The target is an FHA domain-containing protein from Planctomycetota.

Target sequence: MPSLTIITGSQAGTTFELASRTLSVGRDPARDMQIIDPRVSRKHAVVRLVDNRHAITPTKAKNGVLVNGREIEGEVVLSDGDEITLGQTVLRFRLETDGDATNAVHHRKVADTRARDANTLR

Starting binder sequence: MEENISDEEIEKILEEFLDEEDRIFEPIVDVLYKILNPEQKKEFQAFFVGYQYDLGDFLKRARENRKGVREKWEEFLKKKLKELKEFLKKLLQ

Computed backbone of the complex, before any changes:
Amino acid sequence: MPSLTIITGSQAGTTFELASRTLSVGRDPARDMQIIDPRVSRKHAVVRLVDNRHAITPTKAKNGVLVNGREIEGEVVLSDGDEITLGQTVLRFRLETDGDATNAVHHRKVADTRARDANTLR
Amino acid sequence: MEENISDEEIEKILEEFLDEEDRIFEPIVDVLYKILNPEQKKEFQAFFVGYQYDLGDFLKRARENRKGVREKWEEFLKKKLKELKEFLKKLLQ
């Protein structure tokens, strides 16, 4: 599941899983993705699925939306590892959310211990 | 005068409050981010987090108890502006 994770400030670590429906981004508590930042507009941007890829579009972003340090004006399709800056807040886009894979890696390591231990310990 | 405010009407009123809040605070934040150094911006960010929580709490309580919501908003806003002025006075000394 694609995701955006806040990587700066007091909200760092907050992860938003991206859906096929349009998600609202902004400072307002009613946004799907609330960014608590004085330079973020209440209704700042939207993220939507375009041709099986997620894209971000500014709406009322007074202080802009940056993708990899470049301010965007229209809709921009996100690539894995892209950094999005809203005000002073930076988010990281990932095509795969490894939350389940983190548990699966733990679970898979337990389940695969026999095969991996044979390769490593031998 | 007490009024029974519908779900639809309370949301309209709260949006009006948030629009007023934007008109007042947005220019202030713009000026602050031009004049504050990085350390002062961090202090303002911490203040802003507390303010956002108080605003969220106000909105929640306003939905739950709608009597006199405009007067409650005016009182809330005056209190927060006073807190901001006092905070900025200390920050910029």

All structures here are generated by computer, and every effect on binding is predicted from them rather than measured.

## Variant 1

Does changing the binder's glutamate 15 to aspartate and phenylalanine 44 to leucine damage the interface? Yes, binding likely suffers badly. On the first helix, Glu15 forms salt bridges with the target's Arg42 and Lys43, but the shorter aspartate reaches only Arg42. On the second helix, Leu44 loses the phenylalanine's packing against the target's Pro38. Either loss could be responsible.

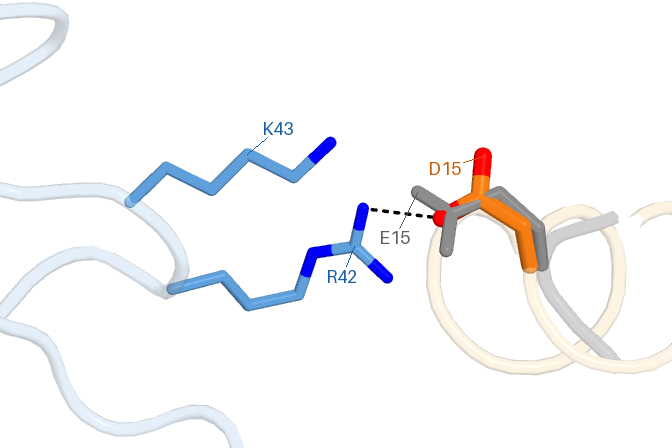
Glutamate 15 to aspartate beside Arg42 and Lys43, with the old side chain gray, the new one orange and target residues blue. Only one of the repeated predictions is pictured each time, with dashes for its possible hydrogen bonds; the text counts only contacts that most of the models share.

## Variant 2

With leucine 18 to aspartate and glutamine 52 to threonine, is the complex more or less stable? Much less stable, by prediction. Asp18 keeps contact with the target's Arg42 and adds a backbone hydrogen bond, but puts negative charge near its Asp28. Thr52, on the second helix, trades packing on the target's Arg27 and Ile36 for Pro29. Charge repulsion and lost packing may both contribute.

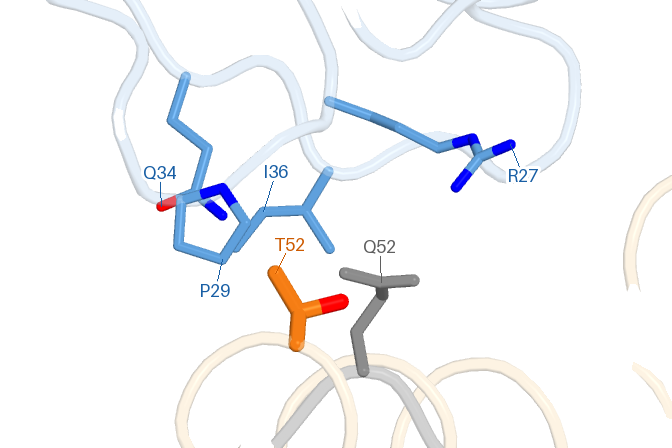
Glutamine 52 to threonine, with the target's Arg27, Pro29, Gln34 and Ile36.

## Variant 3

Is the target bound less tightly after leucine 18 to phenylalanine? Yes, predicted binding is weaker. Leucine rests against the target's Arg42, while the larger ring also touches Asp28 and Pro29. The added contacts do not explain the decline.

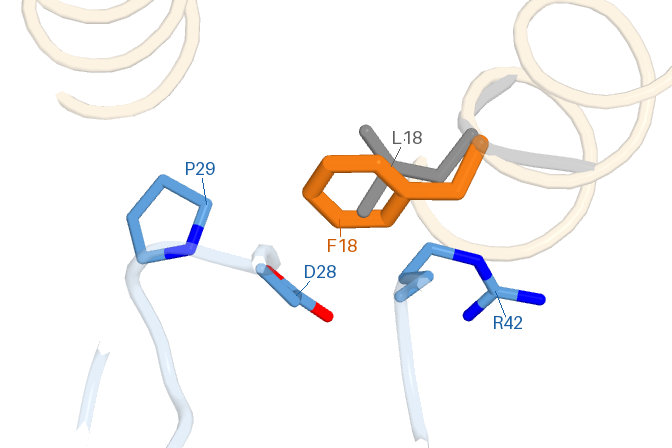
Leucine 18 to phenylalanine, with the target's Asp28, Pro29 and Arg42.

## Variant 4

Does glutamate 21 to aspartate hurt binding? Yes, it is expected to. Glu21, on the first helix, only grazes the target's Arg27, and aspartate has no lasting contact. The binder's Leu18 gains a backbone hydrogen bond to the target's Arg42, but its Gln52 leaves the target's Ile36. The longer acid may be better placed to attract Arg27.

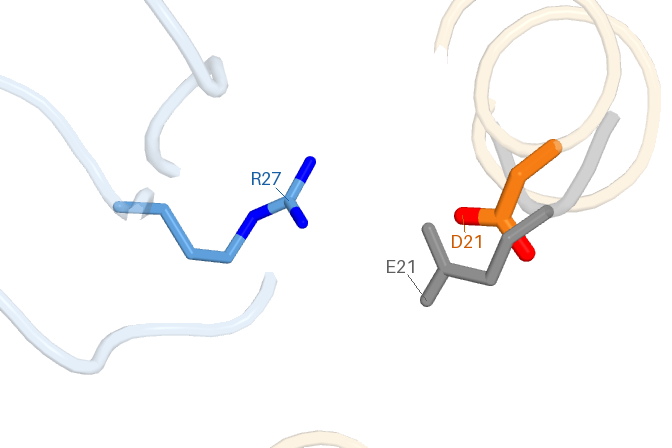
Glutamate 21 to aspartate, with the target's Arg27.

## Variant 5

Should glutamate 26 to glutamine count as a gain-of-binding mutation? Yes, it gains predicted binding and gives the new parent sequence. This first-helix position exchanges a salt bridge with the target's Lys62 for a hydrogen bond to its Pro38 backbone. An amide can donate to a backbone carbonyl, which a carboxylate cannot. That apparently also outweighs a lost salt bridge between the binder's Asp22 and the target's Arg42.

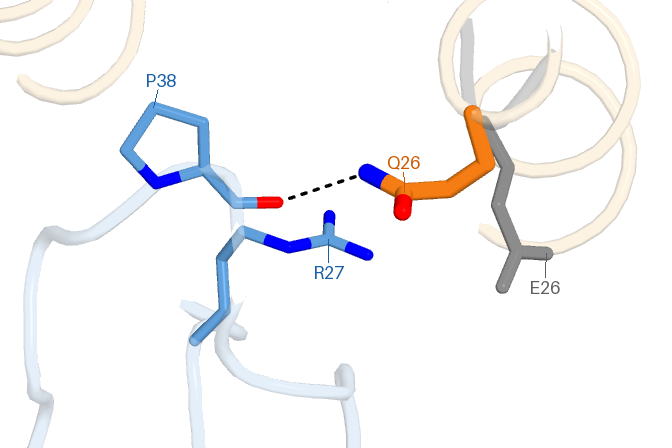
Glutamate 26 to glutamine, with the target's Arg27 and Pro38.

## Variant 6

Do phenylalanine 48 to isoleucine and leucine 59 to phenylalanine damage the interface? Yes, likely severely. In the parent's second helix, Phe48 lies against the target's Arg27, Ile36, Asp37 and Pro38, and Leu59 against its Pro29. The variant cannot be placed reliably on the target, so its contacts are unknown and neither mutation can be singled out.

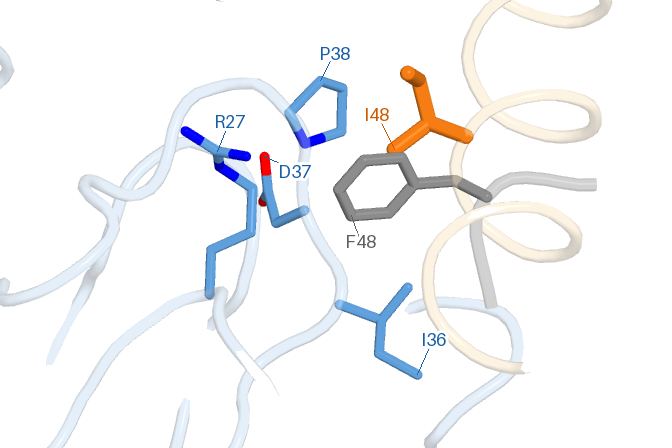
Phenylalanine 48 to isoleucine, with the target's Arg27, Ile36, Asp37 and Pro38.

## Variant 7

Does glutamine 52 to methionine make the complex more or less stable? It is modelled as about equally stable, so the parent stays. Methionine preserves the packing on the target's Arg27 and Ile36 and adds Pro29. A long, flexible side chain seems to serve here, polar or not.

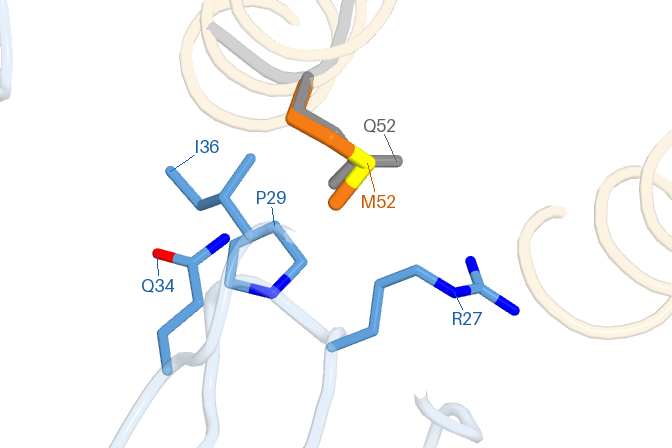
Glutamine 52 to methionine, with the target's Arg27, Pro29, Gln34 and Ile36.

## Variant 8

Is the target held less tightly after glutamate 15 to lysine and aspartate 30 to glutamate? Yes, far less tightly in the prediction. Lys15 brings positive charge toward the target's Arg42 and Lys43 and loses both salt bridges. Glu30, on the first helix, gives up bridges to the target's Arg39 and Lys62 and merely brushes Asn63. The binder's Gln26 also loses its hydrogen bond. The mutations' separate costs are unknown.

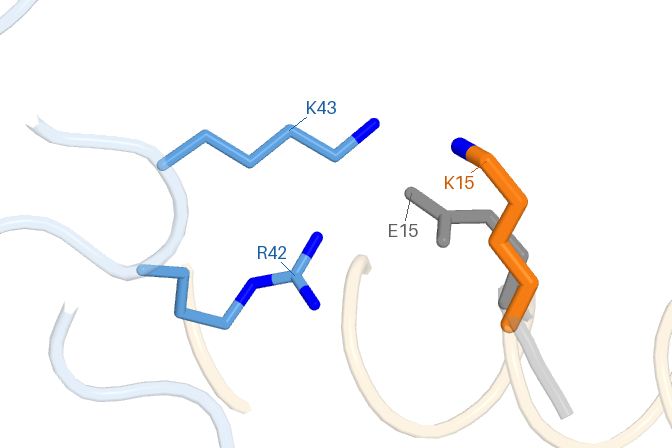
Glutamate 15 to lysine, with the target's Arg42 and Lys43.

## Variant 9

Do aspartate 19 to glutamate and phenylalanine 44 to tryptophan hurt binding? Yes, predicted binding drops sharply. The first-helix salt bridge from Asp19 to the target's Arg42 fades to a faint contact, as does the packing of position 44 on the target's Pro38. The binder's Gln26 and Tyr33 also lose their hold on Pro38. Either larger side chain may disturb the fit.

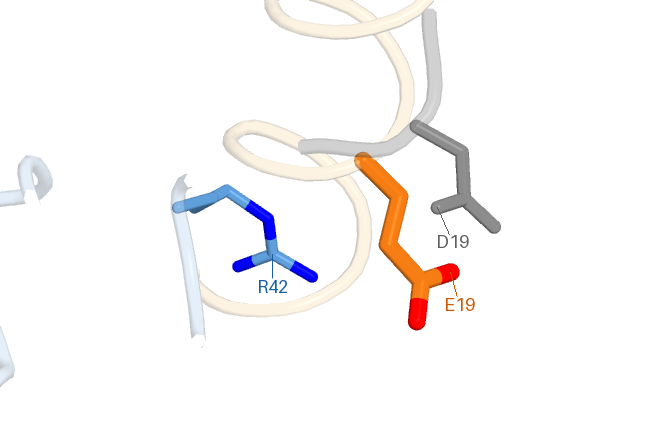
Aspartate 19 to glutamate, with the target's Arg42.

## Variant 10

Is phenylalanine 48 to leucine a gain-of-binding mutation? No, a large loss is predicted. Leucine retains the target's Pro38 but loses Arg27, Ile36 and Asp37. The binder's Leu59 also leaves the target's Pro29, and a new hydrogen bond from Gln26 to the target's Arg27 does not compensate. A branched side chain probably cannot cover this patch as a flat ring does.

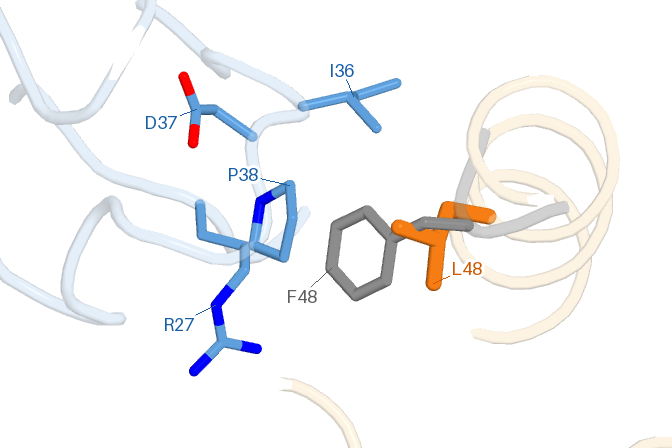
Phenylalanine 48 to leucine, with the target's Arg27, Ile36, Asp37 and Pro38.

## Variant 11

Does leucine 18 to valine damage the interface? Yes, binding likely suffers greatly. Valine still touches the target's Arg42, but the binder's Glu21, Val49 and Leu59 lose the parent's contacts with the target's Arg27, Ile36 and Pro29, respectively. Such scattered losses suggest that leucine's shape helps seat the whole binder.

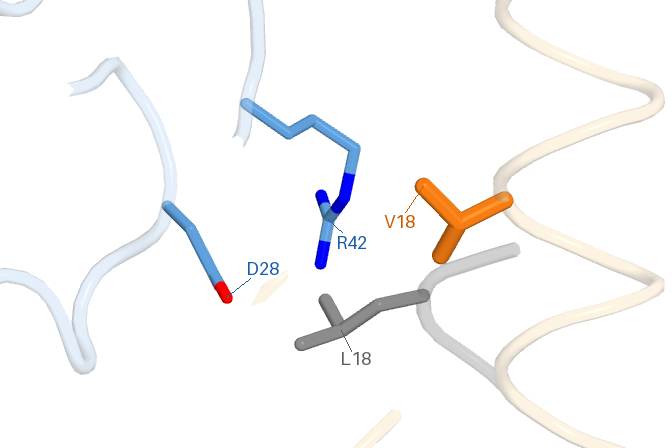
Leucine 18 to valine, with the target's Asp28 and Arg42.

## Variant 12

With phenylalanine 44 to tyrosine and glycine 56 to asparagine, is the complex more or less stable? It is computed to be more stable, and both mutations enter the parent sequence. Tyr44 keeps a ring on the target's Pro38. On the second helix, Gly56 hardly reaches the target's Pro29, whereas asparagine packs against it and hydrogen-bonds to the target's Gln34. The new contacts are at position 56, but the gain can only be credited to the pair.

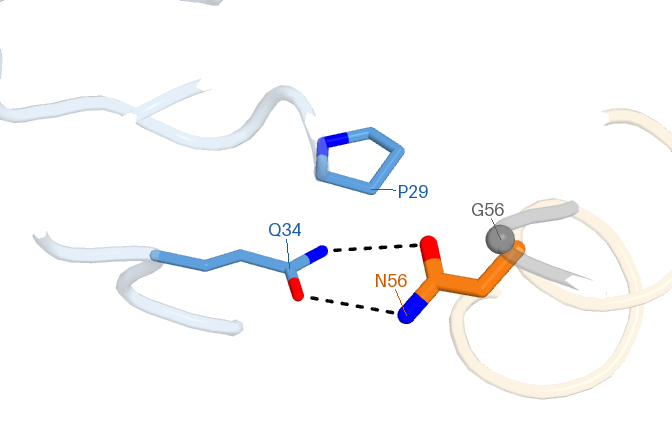
Glycine 56 to asparagine, with the target's Pro29 and Gln34.

## Variant 13

Is the target bound less tightly after phenylalanine 48 to histidine? No, about equally tightly by prediction, and the parent is kept. Histidine loses the target's Arg27 but still covers Ile36, Asp37 and Pro38. Given leucine's result, a flat ring appears to matter more than hydrophobicity.

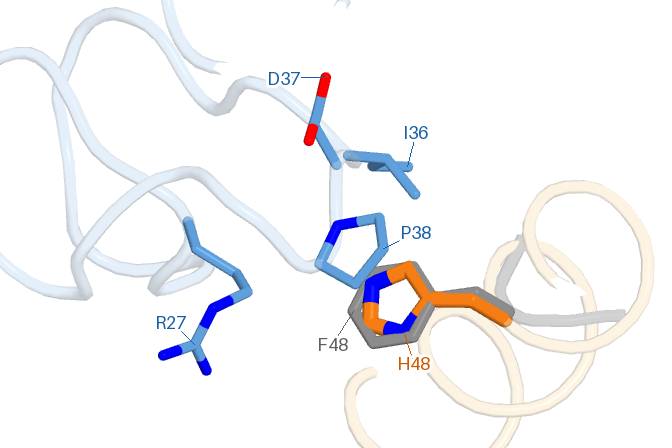
Phenylalanine 48 to histidine, with the target's Arg27, Ile36, Asp37 and Pro38.

## Variant 14

Does returning glutamine 26 to glutamate hurt binding? Yes, modelled binding weakens. The salt bridge to the target's Lys62 returns, as does the one from the binder's Asp22 to the target's Arg42, but the hydrogen bond to the Pro38 backbone disappears. Once again, that bond seems worth more.

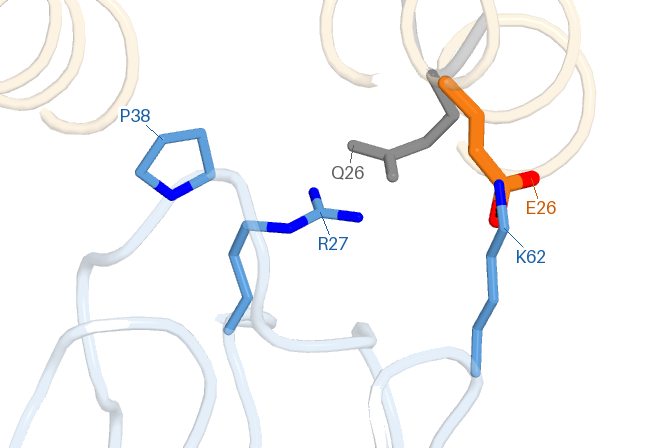
Glutamine 26 to glutamate, with the target's Arg27, Pro38 and Lys62.

## Variant 15

Should glutamate 15 to glutamine count as a gain-of-binding mutation? No, it loses predicted binding. The neutral amide forfeits the salt bridges to the target's Arg42 and Lys43 and only skims Arg42, although the binder's Asp22 regains its bridge there. Negative charge at position 15 appears useful despite the target's nearby Asp28.

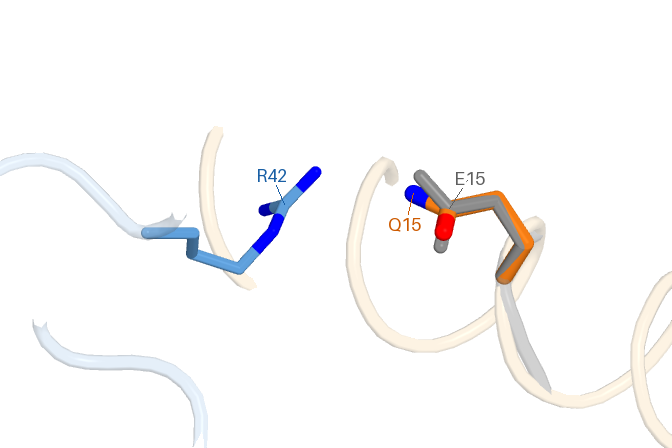
Glutamate 15 to glutamine, with the target's Arg42.

## Variant 16

Do glutamine 26 to tyrosine and tyrosine 44 to phenylalanine damage the interface? Yes, likely heavily. Tyr26 packs against the target's Arg39 and Lys62 and hydrogen-bonds to Asn63 and the Arg39 backbone. However, its bond to the target's Pro38 is gone, as is the bridge from the binder's Asp30 to Lys62. Phe44 still rests on Pro38. The bulky tyrosine may displace better interactions, though removing the hydroxyl at position 44 could also matter.

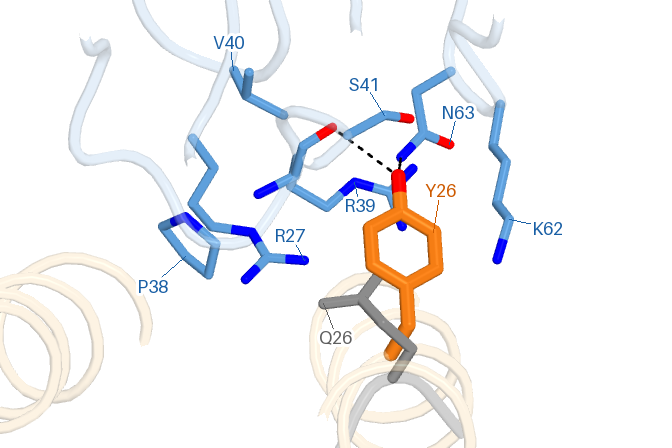
Glutamine 26 to tyrosine, with the target's Arg27, Pro38, Arg39, Lys62 and Asn63.

## Variant 17

Does leucine 59 to tyrosine make the complex more or less stable? More stable, according to the prediction, so it is carried forward. Tyrosine extends the packing from the target's Pro29 to Ala30, and the binder's Leu18 shifts from the target's Arg42 to Pro29. Fuller coverage of this loop plausibly explains the gain.

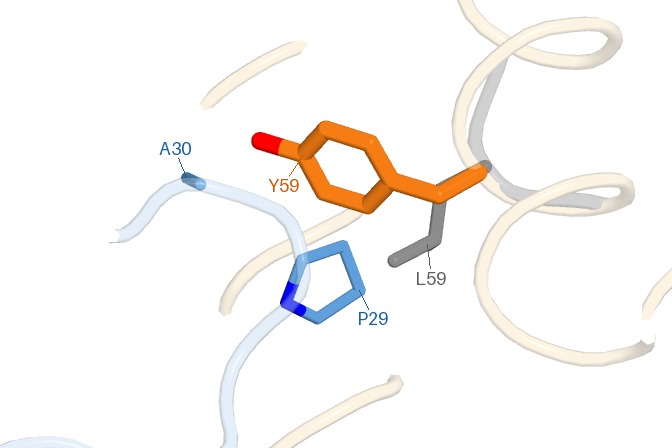
Leucine 59 to tyrosine, with the target's Pro29 and Ala30.

## The resulting design

The best design combines glutamate 26 to glutamine, phenylalanine 44 to tyrosine, glycine 56 to asparagine and leucine 59 to tyrosine. It is predicted to bind far better than the starting sequence, with a confidently modelled interface.

Final binder sequence: MEENISDEEIEKILEEFLDEEDRIFQPIVDVLYKILNPEQKKEYQAFFVGYQYDLNDFYKRARENRKGVREKWEEFLKKKLKELKEFLKKLLQ

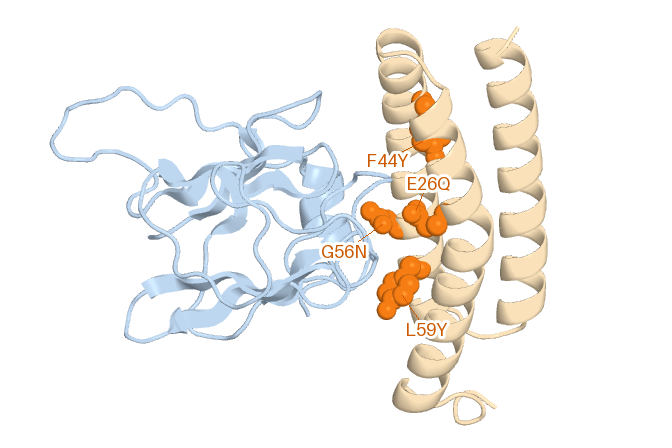
The final complex, with the target pale blue, the binder pale orange and the changed side chains as orange spheres.

## What this target wants

Along the binder's first helix, the predictions favor acids facing the target's basic loop residues: Glu15 and Asp19 at Arg42, Glu21 and Asp22 at Arg27, and Asp30 at Arg39 and Lys62. Position 26 does better with glutamine, bonded to the target's Pro38 backbone, and position 18 with leucine.

Around the target's Ile36 and Pro38, they favor a flat ring at binder position 48, supported by Tyr33, Tyr44 and a long side chain at 52. Near the target's Pro29, they favor the binder's Tyr59 and Asn56, the latter tested only alongside Tyr44.

They disfavor leucine at binder position 48, valine or phenylalanine at 18, removing the charge at 15 and shortening the acid at 21. Changing acid length at 15, 19 or 30 also looks risky, though this is seen only in paired mutations.